A phenylalanine, set on a strand among isoleucines and charged side chains, marks this site on a nuclear transport factor 2 family protein from Actinomycetota. The binder was a nanobody of 113 residues, numbered here sequentially along its chain and not by an antibody scheme. All structures and effects on binding described here were computed, and none was measured in a laboratory.

Target sequence: MTPQEIAEKHINAVSAGDPVLMAADYADDAILIRGSDTYFGKTEIYGYFKSVPERLGTAEVEFTNVEIKGNTIVFDWRISNSSANASGQDHLVIANGLIVKQEVFLKESDF

Starting nanobody: DVQLVESGGGLVQPGGSLRLSCAASESIFSERFMAWYRQGPGEQRELVAVIAPSGTTYYADSVKGRFTISRDNAKNMVYLLMSNLRPEDTAVYYCNRGSGGPWGQGTQVTVSS

Backbone model:
């Protein structure tokens, strides 16, 4: 899959709130870093994604920008229907058609 | 569990270099993530660098371009090459096979003029 195809699939998986689909395109030894939280490997990343619907409650994630820079996907996002403010930017590195690294940069973190 | 022993710290001038080493026991080293963390005075321990079994690396923004993590699976060693060191890099450095403890003694790095 191309980085563009992975980006579209990942956005759809997040919107559906489906942790299996959210984790589907990660390499087995992918790394996800979110502030001080670290997730080493697909199993831990899947565990993180399972927590997302509970943490969102009734709020929804809005992707405000998607940019492809070679093998890197950059997502800008915000929580769009909550009184709490949360927003961030994710950088996803693609290798061999899979996500191998993701950094979550929180701009506002009520989330 | 595996014992991890850090070494190679010391006193260095700003702009200098150090190479930290982490020796691990022989069990299942090649299948593990390995990471360097550091803790400065009065600060919480922070992730500095990670190397996956595949060789995929991550670096904290504060050290990107200056630090290099590597591993030698035949020797069960992980290294952190630190260059262009700054006073804010002063910390005790720890290696670990993931997040959490237990932590070893670490190795002190002090950067001062």
């Amino acid at each position: 899959m191309t980085p563009q195809e992975i980006a579209e699939k990942h956005i759809n998986a997040v919107s559906a709130g489906d942790p299996v689909l959210m984790a589907a395109d990660y390499a087995d030894d992918a790394i996800l870093i979110r502030g001080s939280d670290t997730y080493f490997g697909k199993t831990e990343i899947y565990g993180y994604f399972k927590s997302v619907p509970e943490r969102l409650g009734t709020a929804e994630v809005e992707f405000t920008n998607v940019e492809i820079k070679g093998n890197t996907i950059v997502f800008d996002w915000r929580i769009s229907n909550s009184s709490a403010n949360a927003s961030g930017q994710d950088h996803l590195v693609i290798a061999n058609g899979l996500i191998v690294k993701q950094e979550v940069f929180l701009k506002e973190s009520d989330f | 569990d595996v014992q991890l022993v850090e070494s190679g710290g010391g006193l260095v001038q700003p702009g200098g270099s150090l190479r930290l080493s982490c020796a691990a026991s022989e069990s299942i080293f090649s299948e593990r993530f390995m990471a360097w963390y550091r803790q400065g005075p009065g600060e919480q321990r922070e992730l500095v660098a990670v190397i996956a079994p595949s060789g995929t690396t991550y670096y904290a923004d504060s050290v990107k371009g200056r630090f290099t993590i590597s591993r030698d699976n035949a020797k069960n060693m992980v290294y952190l090459l630190m260059s262009n060191l700054r006073p804010e890099d002063t910390a005790v450095y720890y290696c670990n096979r993931g997040s959490g403890g237990p932590w070893g003694q670490g190795t002190q790095v002090t950067v001062s003029s």

At the start, the nanobody's Phe33 in CDR1 and Val50 in CDR2 lay against the target's Phe40 and Ile31. Further along CDR2, Ala52 touched target Asp29, Ser54 hydrogen-bonded to it, and the backbone of Thr57 bonded to target Lys101. Tyr58 rested on target Ile33, Lys101 and Glu103. In the framework, Lys64 formed a salt bridge with Glu103, while Asp61 sat close to that same negative charge. This design served as the initial running best.

The first design changed Ser54 to Asp and Thr56 to Val in CDR2, and Gly100 to Asn in CDR3. Predicted affinity fell sharply, and no reliable pose emerged. Thr56 had only grazed the target, and Gly100 had no steady contact. Ser54, however, had bonded to target Asp29, so an aspartate there would put two negative charges together, a plausible source of the loss.

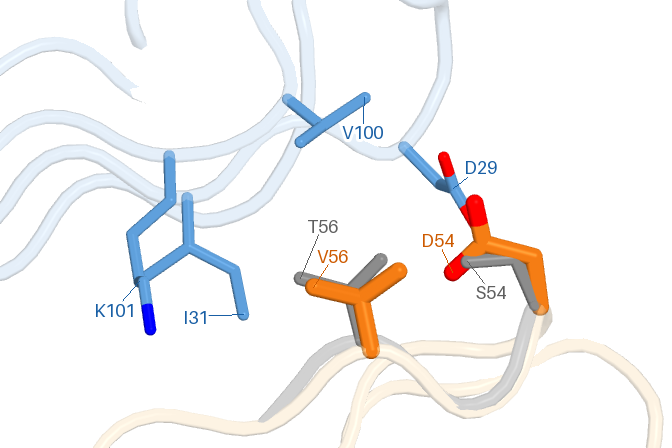
Ser54 to Asp and Thr56 to Val on the earlier pose, near target Asp29, Ile31, Val100 and Lys101, with old side chains gray, new ones orange and target residues blue. The close-ups each come from a single predicted structure, whose polar contacts are dashed; the text follows the consensus of the predictions, so the two can differ.

Ser54 to Asp and Thr56 to Val were next combined with Ile28 to Thr in CDR1. The modelled interaction became far weaker, again without a dependable pose. Ile28 had made no lasting contact, so suspicion fell on the shared CDR2 pair, although neither edit was tested alone.

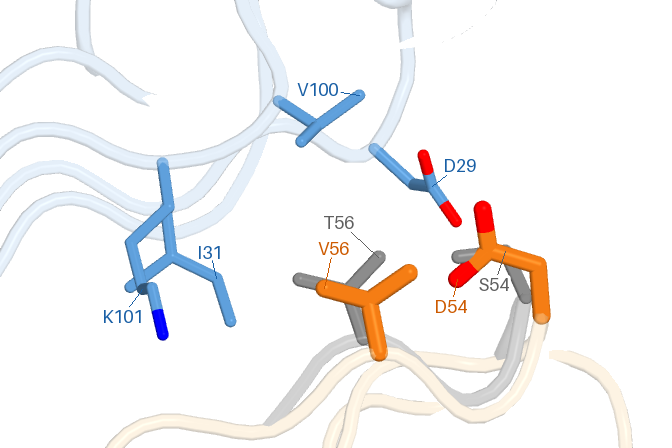
Ser54 to Asp and Thr56 to Val on the earlier pose, beside target Asp29, Ile31, Val100 and Lys101.

Another design brought together Phe33 to Tyr, Ser54 to Asp and Thr56 to Arg. It was predicted to impair binding severely, and its placement was uncertain. Phe33 had covered target Asp29, Ile31, Phe40 and Gly41, where an added hydroxyl might not fit. Asp54 had now failed alongside both valine and arginine at 56, which was consistent with repulsion from Asp29.

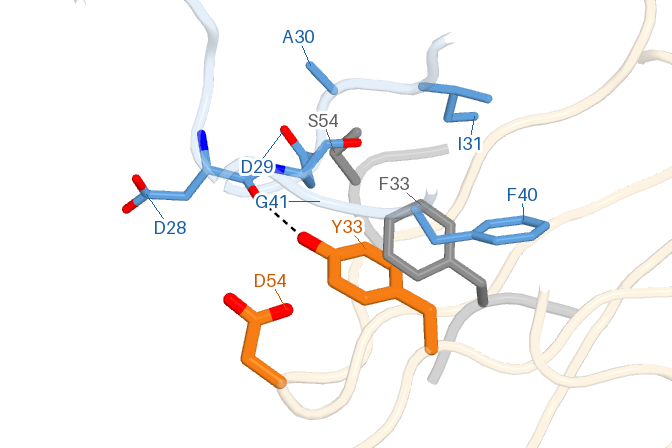
Phe33 to Tyr and Ser54 to Asp, with target Asp29, Ile31, Phe40 and Gly41.

With Phe33 to Ile, Val50 to Ile and Tyr58 to Pro, predicted affinity was much lower and the nanobody could not be placed with confidence. The edits removed two aromatic rings from the interface and enlarged the side chain facing target Ile31 and Phe40. Proline may also have distorted the CDR2 backbone.

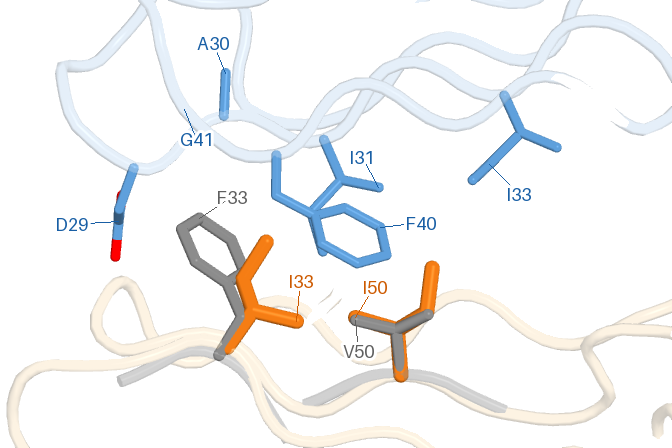
Phe33 to Ile and Val50 to Ile on the earlier pose, facing target Asp29, Ile31, Ile33 and Phe40.

Phe33 to Tyr, Ala52 to Thr and Tyr58 to Phe together were expected to reduce affinity greatly, leaving no trustworthy pose. Each edit was chemically modest, but all touched the interface: positions 33 and 52 at target Asp29, and position 58 at Lys101 and Glu103. Their effects could not be separated.

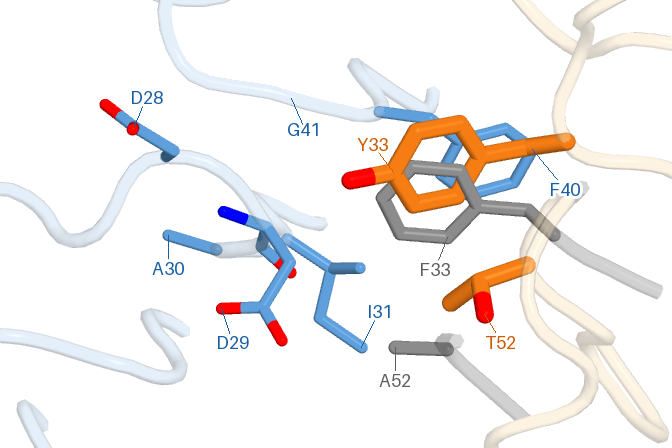
Phe33 to Tyr and Ala52 to Thr, near target Asp29, Ile31, Phe40 and Gly41.

Phe33 to His was then made alone, and predicted affinity rose. The histidine gave up the contact with target Gly41 but still lay against Asp29, Ile31 and Phe40, and it added hydrogen bonds to the backbone of Asp29 and Ala30. A flat ring with polar nitrogens probably suited this border between a hydrophobic patch and an exposed loop. The design became the running best.

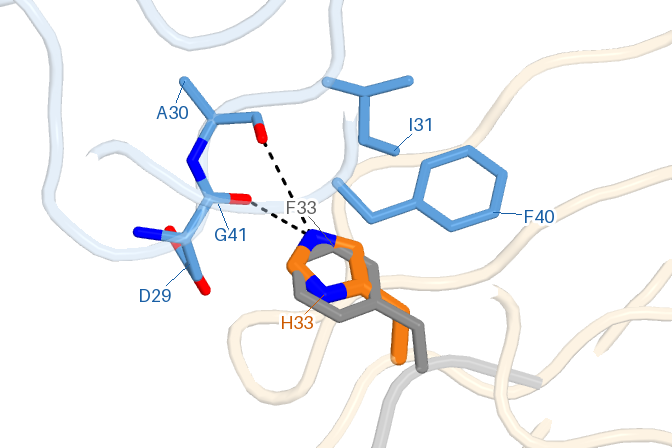
Phe33 to His, among target Asp29, Ala30, Ile31, Phe40 and Gly41.

On that background came Ile28 to Asn, Thr57 to Ile and Tyr58 to His, which were predicted to improve binding. Asn28 stayed out of steady contact, Ile57 kept the backbone bond to target Lys101, and His58 touched target Ile33 and Glu103 as the tyrosine had. Thr56 settled against Ile31, while His33 lost its bond to Ala30. These small changes did not clearly explain the gain. All three edits entered the running best.

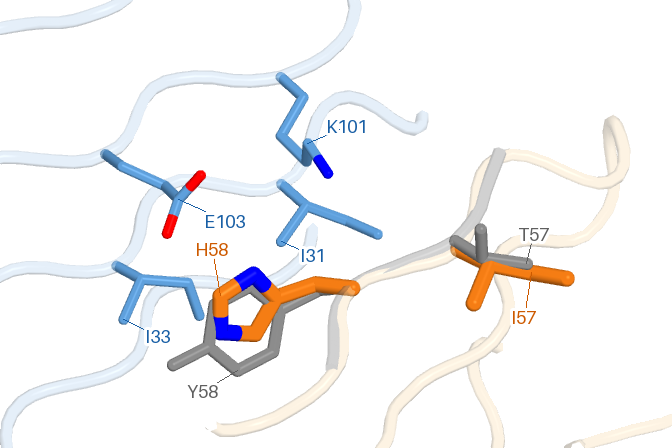
Tyr58 to His and Thr57 to Ile, with target Ile31, Ile33, Lys101 and Glu103.

The next design carried His33 to Val, Val50 to Leu and Gly98 to Val in CDR3. Its modelled interaction was much weaker, with no credible pose. Valine could not reproduce the histidine's hydrogen bond to target Asp29, and the other two edits added bulk near Phe40, which may have crowded it.

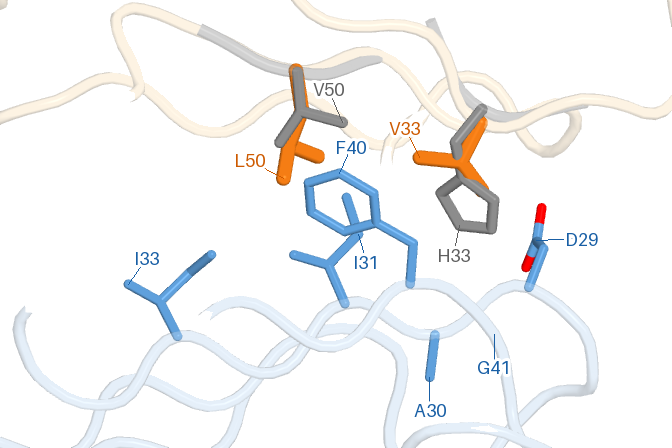
His33 to Val and Val50 to Leu on the earlier pose, beside target Asp29, Ile31 and Phe40.

Val50 to Glu, as a single edit, lowered predicted affinity steeply and yielded no reliable pose. The valine had sat against target Ile31 and Phe40. Burying a carboxylate between those nonpolar side chains would strip it of water and offer no partner in return.

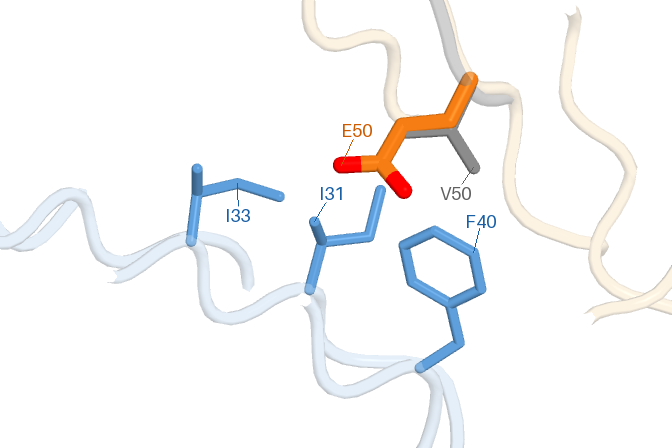
Val50 to Glu on the earlier pose, opposite target Ile31, Ile33 and Phe40.

His33 to Arg, Thr56 to Ser and Arg97 to Gly in CDR3 were expected to reduce affinity by a wide margin, and the pose was left unresolved. A long, flexible cation replaced the ring at 33. Position 56 lost a methyl group near target Ile31 and Val100, and position 97 lost a side chain that had brushed Phe40. Any of these could have contributed.

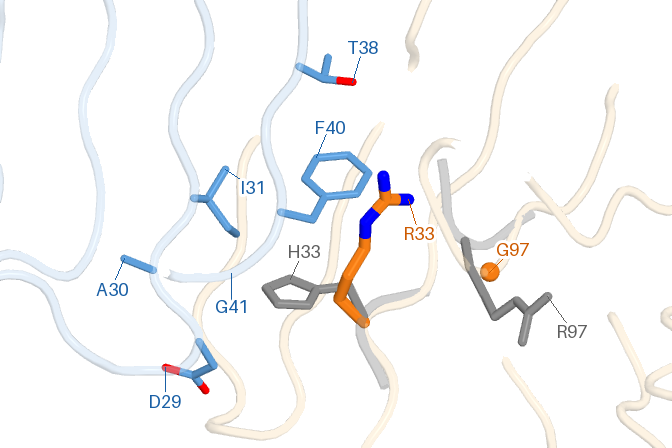
His33 to Arg and Arg97 to Gly on the earlier pose, near target Asp29, Ile31, Thr38 and Phe40.

A further design paired Arg32 to Tyr in CDR1 with two reversions, His33 to Phe and His58 to Tyr. Predicted affinity was lower. Position 32 made no steady contact in either form. Phe33 regained target Gly41 and Tyr58 regained Lys101, but the bond from 33 to the Asp29 backbone disappeared, as did the packing of Thr56 on Ile31. This agreed with the earlier preference for histidine at 33, and both histidines stayed.

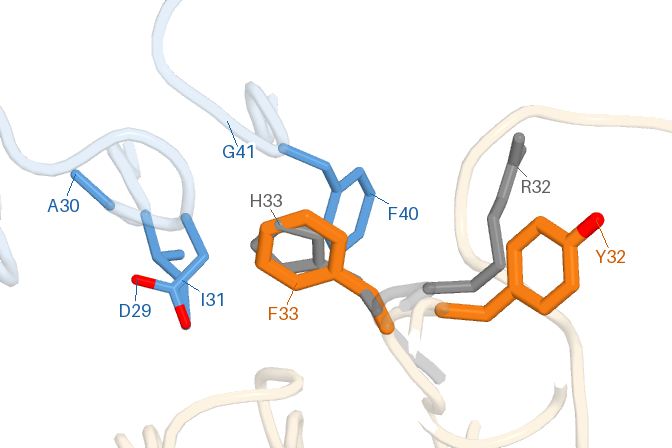
His33 to Phe and Arg32 to Tyr, with target Asp29, Ile31, Phe40 and Gly41.

Val50 to Thr, on its own, was predicted to impair binding heavily, and no convincing pose was found. Threonine has nearly the shape of valine, with a hydroxyl in place of one methyl. Taken with the glutamate result, this suggested that target Ile31 and Phe40 needed a fully nonpolar neighbour here.

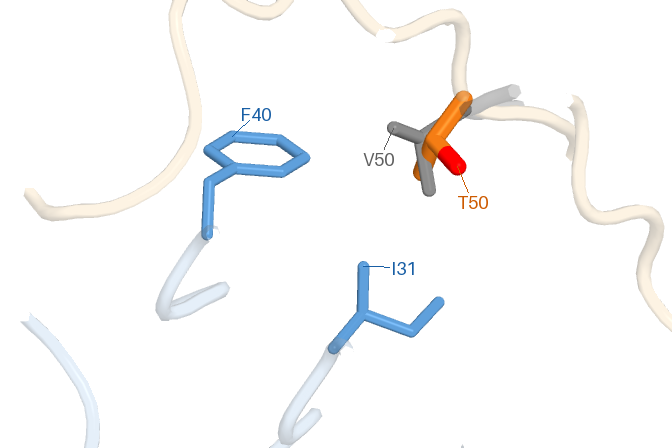
Val50 to Thr, next to target Ile31 and Phe40.

After His33 to Asn, Val50 to Trp and Gly98 to Ile, predicted affinity fell a long way and the pose was unreliable. Asparagine could still form hydrogen bonds but had no ring to lay against target Phe40. Tryptophan and isoleucine brought much more volume beside that residue, possibly more than would fit.

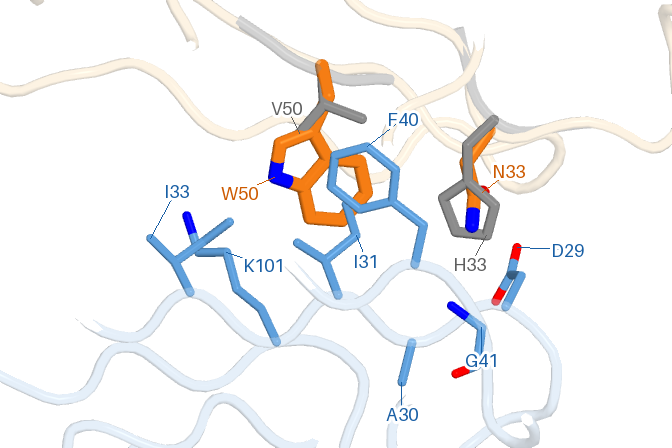
His33 to Asn and Val50 to Trp on the earlier pose, near target Asp29, Ile31, Ile33 and Phe40.

The lone edit Ile57 to Leu made the modelled interaction weaker. Position 57 lost its backbone bond to target Lys101, Pro53 and the backbone of Ser54 lost contacts with Asp29, and His33 left Ile31. New contacts from Ala35, Tyr37 and Leu47 to target Phe40, Thr38 and Ile33, respectively, did not compensate. Isoleucine and the original threonine both branch next to the backbone, which may have helped hold CDR2 in shape. Ile57 was retained.

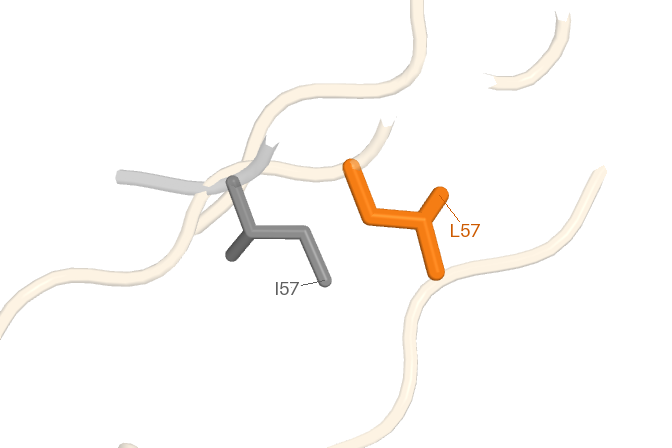
Ile57 to Leu, with no target residue close enough to be drawn.

For His33 to Leu, Ala35 to Tyr and His58 to Arg, predicted affinity was far lower, with no dependable placement. Leucine removed the hydrogen bond to target Asp29, and tyrosine put a large ring where Ala35 had only skimmed Phe40. Arginine might have paired with Glu103, but any such benefit did not show in this combination.

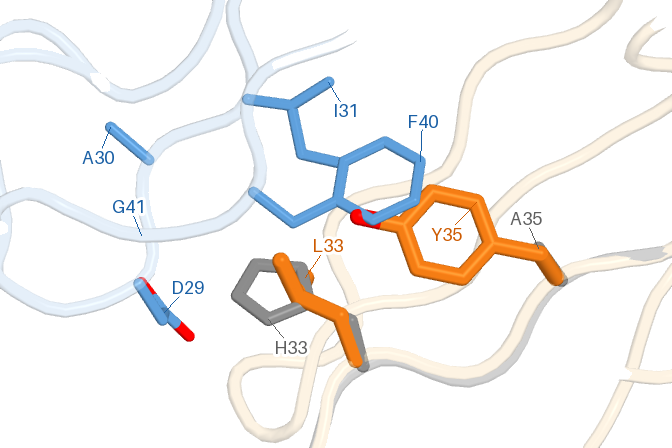
His33 to Leu and Ala35 to Tyr on the earlier pose, beside target Asp29, Ile31 and Phe40.

His33 to Tyr, Ser54 to Ala and Ser99 to Ala in CDR3 were predicted to impair binding markedly. The nanobody shifted, leaving Tyr33 on target Phe40 and Gly41 and Ala99 just brushing Thr38 and Glu44. Positions 33, 52, 53 and 54 all let go of Asp29, and Thr56 left Ile31. Ala35, Tyr37 and Leu47 again gained contacts, but losing the hold on Asp29 seemed to matter more.

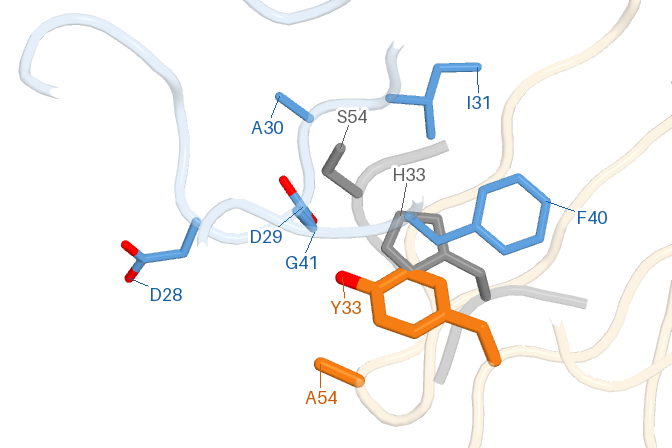
His33 to Tyr and Ser54 to Ala, with target Asp29, Ile31, Phe40 and Gly41.

Met34 to Val, Ala52 to Phe and Gly100 to Asn were expected to enhance affinity. Whereas Ala52 had reached only target Asp29, Phe52 spread across Asp29, Ile31, Phe40 and Gly41, the surface first covered by Phe33. The pose shifted: His33 withdrew from Asp29 and Ile31, Ala35 and Tyr37 met Phe40, and Tyr37 bonded to Thr38. Val34 made no steady contact and Asn100 only grazed target Asp37, so the new ring was the likeliest contributor, though it was not isolated. This design became the running best.

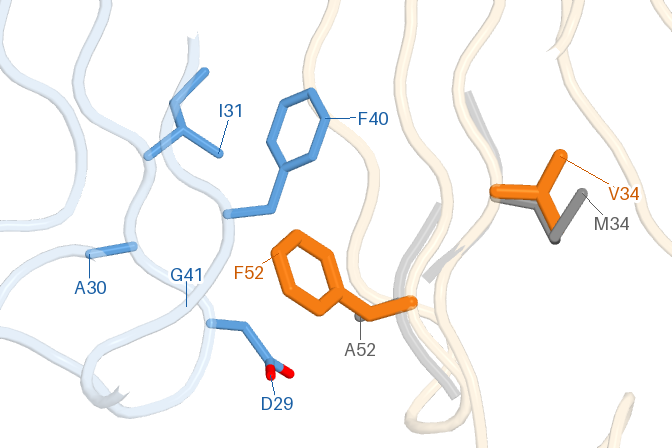
Ala52 to Phe and Met34 to Val, with the old binder laid onto the new pose near target Asp29, Ile31, Phe40 and Gly41.

Phe52 to Tyr followed as a single edit. Predicted affinity fell drastically, and the pose could no longer be trusted. The only addition was a hydroxyl at the tip of the ring, which probably found neither room nor a bonding partner on the surface around target Phe40 and Gly41. Phe52 was kept.

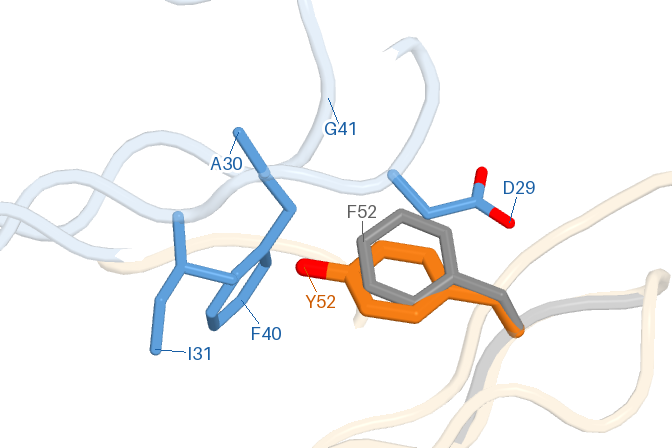
Phe52 to Tyr on the earlier pose, against target Asp29, Ile31, Phe40 and Gly41.

The best design overall therefore carried Ile28 to Asn, Phe33 to His, Met34 to Val, Ala52 to Phe, Thr57 to Ile, Tyr58 to His and Gly100 to Asn. Its predicted affinity was far higher than that of the starting nanobody, and its interface was modelled with confidence.

Final nanobody: DVQLVESGGGLVQPGGSLRLSCAASESNFSERHVAWYRQGPGEQRELVAVIFPSGTIHYADSVKGRFTISRDNAKNMVYLLMSNLRPEDTAVYYCNRGSNGPWGQGTQVTVSS

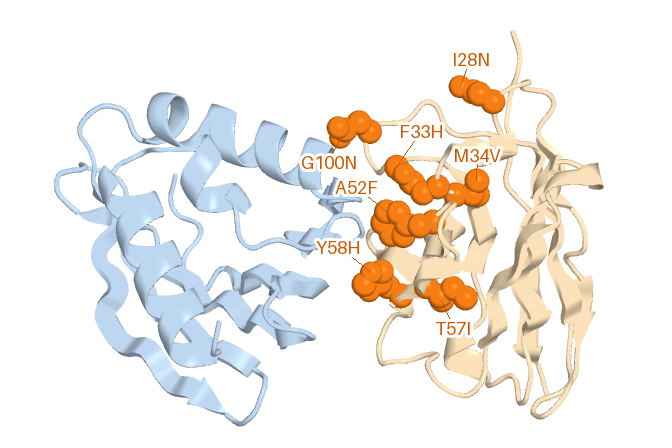
The whole final complex, with the target pale blue, the nanobody pale orange and the side chains that differ from the start as orange spheres.

The predictions favored a binder that surrounded target Phe40, as His33, Ala35, Tyr37, Leu47, Val50 and Phe52 finally did. They also favored hydrogen-bond donors around target Asp29, supplied by Ser54, Thr56 and His58, the last bonding to its backbone. At the edges, Tyr37 and Ser99 bonded to target Thr38, and Asp61 formed a salt bridge with Lys101 while remaining near the like charge of Glu103.

The preferred side chains were a compact polar ring at 33, a small nonpolar valine at 50, a phenyl ring at 52 and a neutral hydroxyl at 54, with isoleucine favored over leucine at 57. Single edits argued against polarity at 50 and a hydroxyl on the ring at 52. Less directly, the combined edits warned against a negative charge facing target Asp29, and against added bulk at binder positions 35, 50 and 98 beside target Phe40.